Substitutions in a nanobody against an SMP domain-containing protein

The target is an SMP domain-containing protein from Sordariomycetidae.

Target sequence, possibly a single domain: MSTTEQQQLPSREELQQRAVEGHPITTDEVSKIAKTEAELTDGRGPIAGGVAATAQSLKAKQEHFIEVASEVSHKPVNEVTREDAAAVESAEARLLGHRPPKGSTAATIQSIADKNERLMSETKEES

Starting nanobody, numbered sequentially rather than by an antibody scheme: QVQLQQSGGGLVQAGGSLRLSCAASGRTYSFYDMGWFRQAPGKEREFVGGIIGIFNSPTYADSVRGRFTISRDDAKATVYLQMNSLKPEDTAVYYCATGRNTRDLPKESKYDIWGQGTQVTVSS

The predicted pose of the binder on its target:
Amino acid sequence: MSTTEQQQLPSREELQQRAVEGHPITTDEVSKIAKTEAELTDGRGPIAGGVAATAQSLKAKQEHFIEVASEVSHKPVNEVTREDAAAVESAEARLLGHRPPKGSTAATIQSIADKNERLMSETKEES
Amino acid sequence: QVQLQQSGGGLVQAGGSLRLSCAASGRTYSFYDMGWFRQAPGKEREFVGGIIGIFNSPTYADSVRGRFTISRDDAKATVYLQMNSLKPEDTAVYYCATGRNTRDLPKESKYDIWGQGTQVTVSS
Repeated sequence: MSTTEQQQLPSREELQQRAVEGHPITTDEVSKIAKTEAELTDGRGPIAGGVAATAQSLKAKQEHFIEVASEVSHKPVNEVTREDAAAVESAEARLLGHRPPKGSTAATIQSIADKNERLMSETKEES
Repeated sequence: QVQLQQSGGGLVQAGGSLRLSCAASGRTYSFYDMGWFRQAPGKEREFVGGIIGIFNSPTYADSVRGRFTISRDDAKATVYLQMNSLKPEDTAVYYCATGRNTRDLPKESKYDIWGQGTQVTVSS
């Protein structure tokens, strides 16, 4: 463990990877990043678009995605709707920075919602 | 509502491998946060590893990192703990547990539902 770890900033790419993998970005961590960034700029404070700003943005996106996806995961599987899937897709896309791929949380929820819609349509046609 | 059924334990020689399974039943949800814990005789239960469900991203205790792998099969509502390069120190009863919004995977108090436990014994 080198003495320079406390004097180095994580890259924005490292922060992005951590965020999309679900590792928490905490308020304490953002504060530590901001302090380190300010020290590297001779106390002039955080740089616009810098590492601290990136960390704060990723933290907010991660927390929002967690909130939206967790609400859907609370539902009985047969009550998951296409509206639920759309909300999760939007939150996940913001976190990822692109449309969620196959195998993503959004894709899985969409598949559940589509199955529920088909079952509901089949029941209605029998009446 | 969720119930957890464990399987896959047993006796294995040091250096061997085992896979534990933790199947959710009842009104199951994809993307639960899942934790694996273990308790050796005479010791406190300790965190082994876990997965934040909506990210499908595992985290491991230092003592097992690189040797154990957590994976998930959402179609079967089952989480697996693949244990490789087993050591006698890994001998314990292994528990899976689930909770919503745990995000602090090592914290036992965040888990609402626990499996029954599976004995793993690693002989020299």

All structures and binding outcomes described here are computed predictions, not measurements.

The first variant carries Phe55His. In the starting nanobody, our initial parent, Phe55 sits in CDR2 and packs against target residues Val20, Glu21, Gly22, Phe65, Ile66 and Leu95. Phe55His is a large predicted loss for binding. No reliable pose emerges, so the new contacts are unknown. Histidine keeps a flat ring but is smaller and more polar, which probably suits this mostly nonpolar pocket poorly.

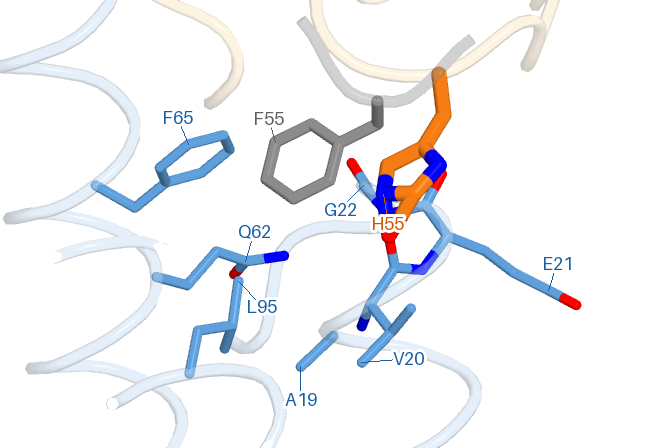
Phe55His is shown with the old side chain in gray, the new one in orange, and target residues including Val20, Phe65 and Leu95 in blue. Throughout, dashed lines are the polar contacts of just the one model drawn; the text follows the consensus of the predictions, so the two can differ.

The next variant, Phe55Tyr, adds a hydroxyl to the same ring. Predicted binding to the target is severely impaired. The complex cannot be modelled with confidence, but a plausible explanation is that the pocket offers the hydroxyl neither room nor a hydrogen-bond partner.

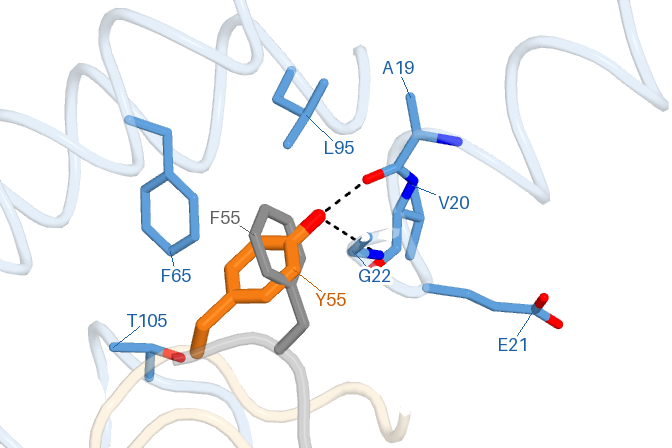
Phe55Tyr is shown with target residues Val20, Phe65, Leu95 and Thr105.

Now consider Tyr32Val, Phe55Leu and Arg100Val together. In the parent, Tyr32 of CDR1 grazes target Ser73, Phe55 occupies its pocket, and Arg100 of CDR3 lies against target His74 and hydrogen-bonds to it. The combination badly compromises predicted affinity, and the pose is uncertain. Leucine keeps the nonpolar character without the ring, and valine cannot make arginine's hydrogen bond, but their effects cannot be separated.

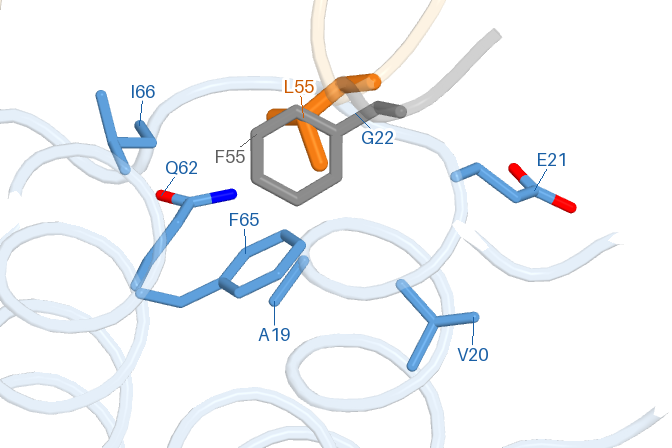
Phe55Leu is shown with target residues Val20, Gln62, Phe65 and Ile66.

Another variant combines Ser30Asp, Ile52Asn and Phe55Trp. Besides the pocket residue, this changes Ser30 in CDR1, which has no lasting target contact, and Ile52 in CDR2, which only brushes target Gly22. The predicted consequence is weakened binding, with no dependable pose. The drop is smaller than in the earlier variants, perhaps because tryptophan keeps a broad aromatic face, although the accompanying substitutions could also account for the difference.

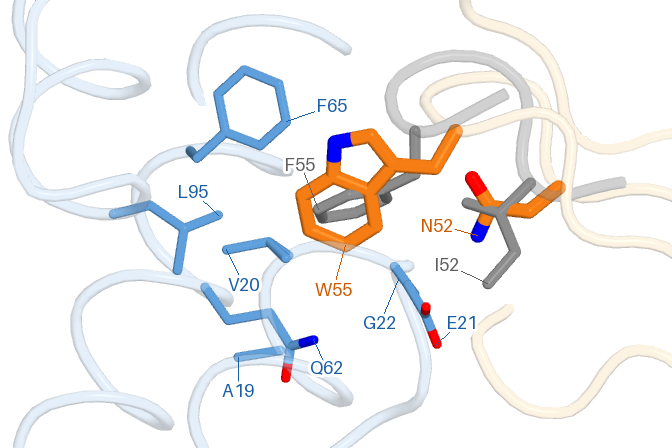
Phe55Trp and Ile52Asn are shown with target residues Glu21, Gly22, Phe65 and Leu95.

Ser57Tyr changes a CDR2 serine that rests against target Glu21 and hydrogen-bonds to its backbone. Modelled binding worsens. The tyrosine cannot be placed with confidence, but its hydroxyl lies much farther from the main chain than serine's and probably cannot make the same bond.

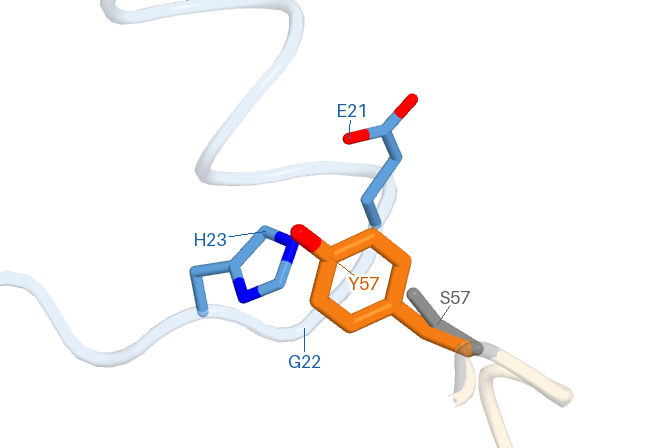
Ser57Tyr is laid onto the parent's pose beside target Glu21, Gly22 and His23.

Ser30Gly removes the CDR1 side chain that makes no consistent contact with the target. This variant is predicted to be about the same as the parent in binding. Glycine makes no steady contact either, which suggests that the interface asks little of this side chain. The starting design remains the parent.

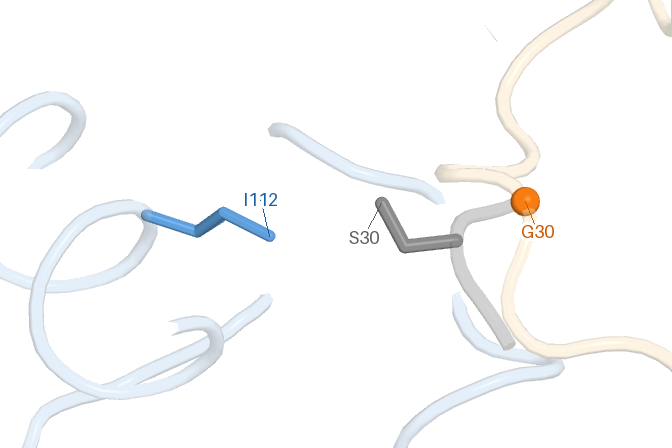
Ser30Gly is shown with target Ile112.

Asn101Pro alters a CDR3 residue that only skims target Ile66 and Ser70. The substitution is a predicted gain for binding. Pro101 packs against Ala69 and Ser70 in a helical stretch of the target. Elsewhere, binder Tyr29 gains a hydrogen bond to the backbone of target Val72 and packing against Val80, while binder Phe31 and Ile54 lose contact with target Thr108 and Ala69, respectively. Proline restricts the backbone, so it may hold CDR3 in a suitable shape while offering the helix a compact nonpolar surface. This variant becomes the parent.

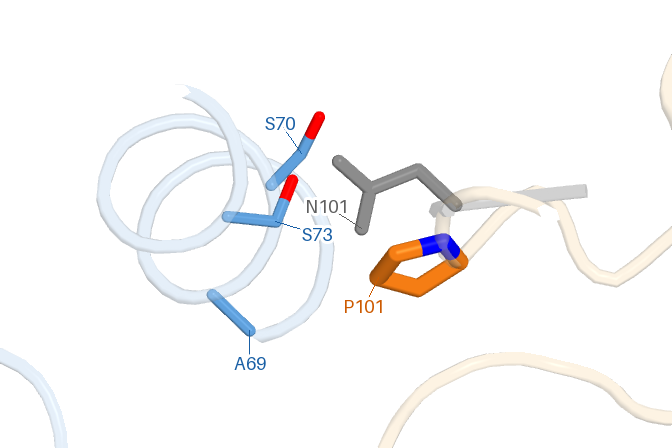
Asn101Pro is shown with target Ala69, Ser70 and Ser73, with the earlier binder laid onto the new pose.

On this parent come Arg27Tyr, Phe55Arg and Arg100Pro. Arg27 in CDR1 lightly touches target Val77 and Asn78, Phe55 keeps its pocket contacts, and Arg100 leans on target His74. Predicted binding under these substitutions is greatly impaired, and no trustworthy pose results. A charge in the nonpolar pocket is a likely cost, though either of the other changes may contribute.

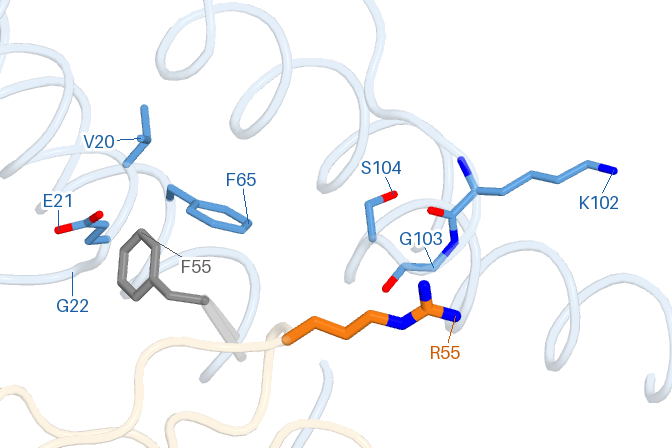
Phe55Arg is laid onto the parent's pose near target Val20, Glu21, Gly22 and Phe65.

Phe55Tyr is now tried with Pro101 in place, where the original ring still meets target Val20, Phe65, Ile66 and Leu95. The substitution again sharply compromises predicted affinity and leaves the pose unresolved. Seeing this in both backgrounds strengthens the inference that the pocket cannot accommodate the hydroxyl.

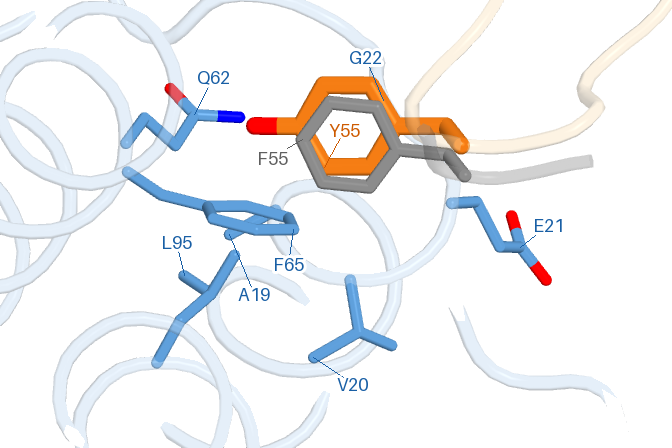
Phe55Tyr is shown with target residues Val20, Gln62, Phe65 and Leu95.

Phe55Val puts a short, branched side chain in that same pocket. The expected consequence is much weaker binding. There is no reliable structure to inspect, but valine probably cannot reach the surfaces that the ring covers. Nonpolar character alone seems insufficient.

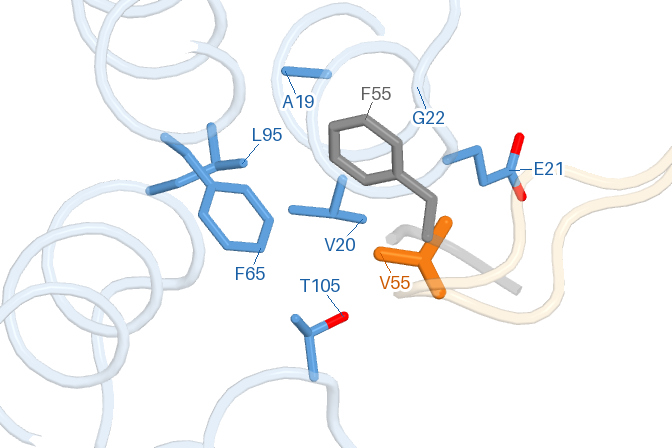
Phe55Val is laid onto the parent's pose among target Val20, Phe65, Leu95 and Thr105.

Next come Tyr32Asp, Ile52His and Phe55Asp. In this parent, Tyr32 packs against target Ser73 and hydrogen-bonds to its backbone, Ile52 grazes target Gly22, and Phe55 sits in the pocket. Modelled binding worsens greatly, with no convincing placement of the nanobody. Stripping water from a carboxylate is costly, so Asp55 is a reasonable suspect, but this variant does not isolate it.

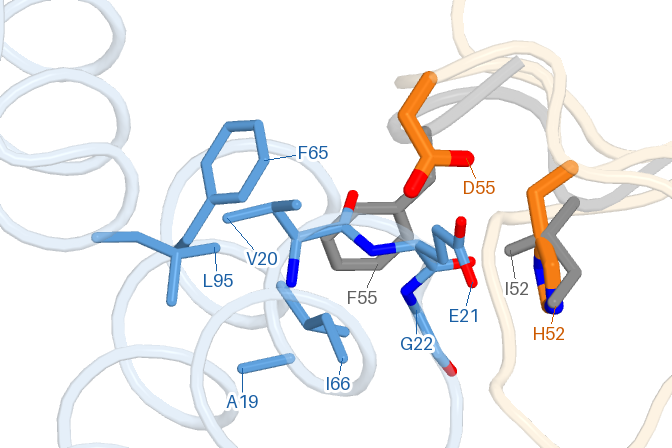
Phe55Asp and Ile52His are laid onto the parent's pose near target Gly22, Phe65 and Ile66.

Phe55Gly removes the side chain that lies against target Phe65 and its neighbours. This variant is predicted to be a far weaker binder than the parent. Its pose is uncertain, but glycine presumably leaves the pocket empty and may also loosen CDR2.

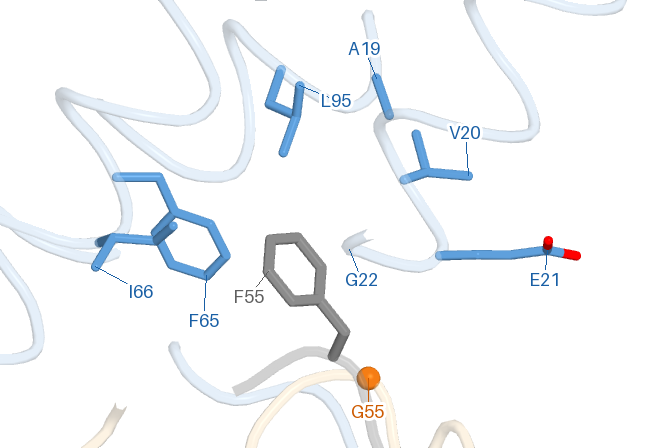
Phe55Gly is laid onto the parent's pose among target Val20, Phe65, Ile66 and Leu95.

The following variant joins Tyr29Glu and Gly53Met with the pocket substitution Phe55Leu. Tyr29 in CDR1 hydrogen-bonds to the target backbone at Val72 and Lys75 and packs against Ser73, Val77, Val80 and Ile112. Gly53 in CDR2 just reaches target Thr105. The set is a large predicted loss for binding, and its contacts cannot be assigned. Losing both well-packed aromatic rings could explain this, as could crowding by the methionine.

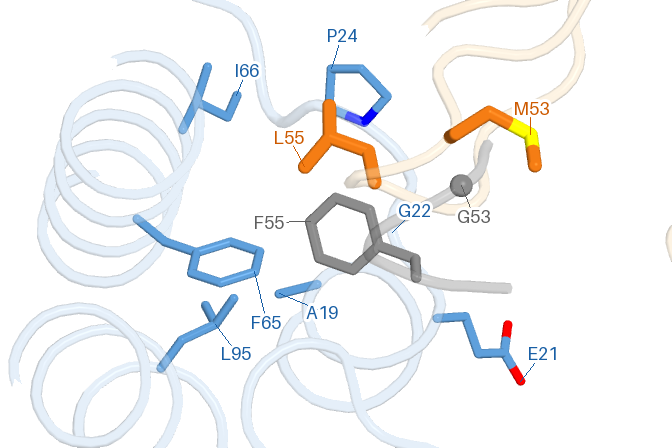
Phe55Leu and Gly53Met are shown with target residues Gly22, Pro24, Phe65 and Ile66.

Phe55Glu exchanges the pocket ring, whose neighbours include target Glu21 and Phe65, for a flexible acidic side chain. Predicted binding to the target is heavily impaired, again without a credible pose. Glutamate probably sacrifices nonpolar packing while bringing a charge into unsuitable surroundings. The Asn101Pro design is still the parent.

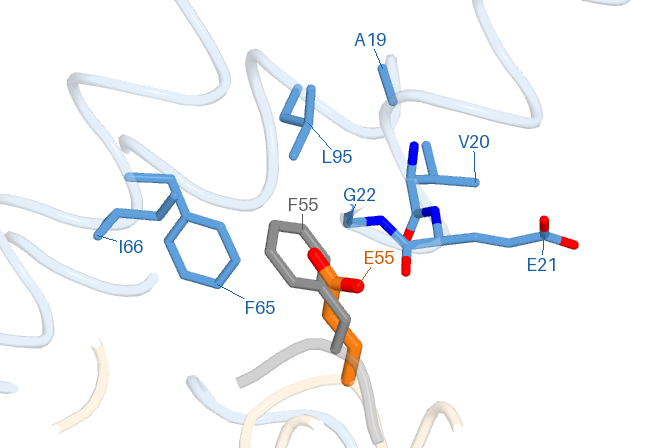
Phe55Glu is laid onto the parent's pose near target Glu21, Phe65, Ile66 and Leu95.

Now take Ile52Arg, Ile54Leu and Arg103Lys. Ile52 has only glancing contact with target Gly22. Ile54 in CDR2 packs against target Phe65, Ile66 and Thr105, and its backbone hydrogen-bonds to that threonine. Arg103 in CDR3 lies against target Pro24 and Ile66 and hydrogen-bonds to Gln62. The combination boosts predicted affinity.

Arg52 now hydrogen-bonds to the backbone of target Gly22, Leu54 keeps the isoleucine's contacts and adds target Ala69, and Lys103 trades the arginine's partners for packing against target Glu63. Binder Phe55 gains target Gln62 but loses Leu95, and binder Leu105 picks up target Pro24. The new hydrogen bond and the adjusted packing may both help, though no single substitution can take the credit. All three pass into the new parent.

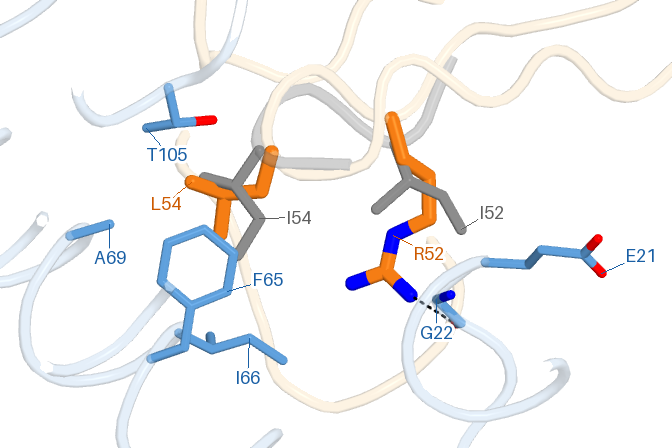
Ile54Leu and Ile52Arg are shown with target residues Gly22, Phe65, Ile66, Ala69 and Thr105.

Tyr32Asn replaces a CDR1 ring that, in this parent, rests against target Ser73. The predicted consequence is strengthened binding, and the substitution is kept. Asn32 only brushes Ser73, so the contacts do not explain the gain. A smaller side chain may let neighbouring residues settle against the target, but that is conjecture.

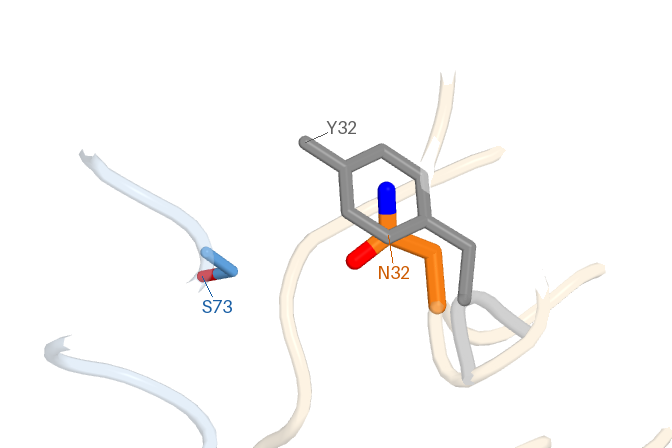
Tyr32Asn is shown with target Ser73.

The best design overall carries Tyr32Asn, Ile52Arg, Ile54Leu, Asn101Pro and Arg103Lys. It is predicted to bind far better than the starting nanobody, and its interface is modelled with moderate confidence.

Final sequence: QVQLQQSGGGLVQAGGSLRLSCAASGRTYSFNDMGWFRQAPGKEREFVGGIRGLFNSPTYADSVRGRFTISRDDAKATVYLQMNSLKPEDTAVYYCATGRPTKDLPKESKYDIWGQGTQVTVSS

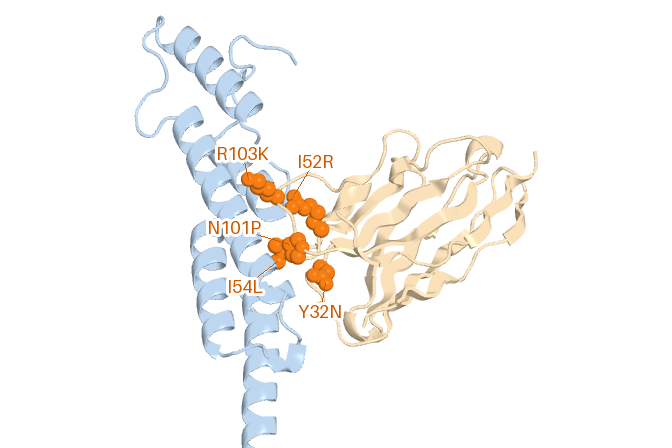
The final complex is shown with the target in pale blue, the binder in pale orange, and side chains that differ from the start as orange spheres.

Above all, the predictions favor phenylalanine at binder position 55, where it finally meets target Glu21, Gly22, Gln62, Phe65 and Ile66. Every variant that replaces it fares worse, whether the replacement is smaller, charged or another aromatic. Around it, the favored design has a nonpolar Leu54 against target Phe65, Ile66, Ala69 and Thr105, while the long Arg52 and the small Ser57 hydrogen-bond to the target backbone at Gly22 and Glu21, respectively.

In CDR1, the favored design keeps two aromatic residues, although neither is tested alone. Tyr29 covers target Ser73, Val77, Val80 and Ile112 and hydrogen-bonds to the backbone of Lys75, and Phe31 covers target Ala69, Ser73, Thr105 and Ile109. Asparagine is preferred to tyrosine at binder position 32, and position 30 accepts serine or glycine. In CDR3, the predictions favor Pro101 against target Ser70, with Arg100, Lys103 and Leu105 meeting target His74, Glu63 and Pro24, respectively. Arg52, Leu54 and Lys103 are supported only as a set. The changes to avoid, on these predictions, are any replacement of Phe55 and a bulky ring in place of Ser57.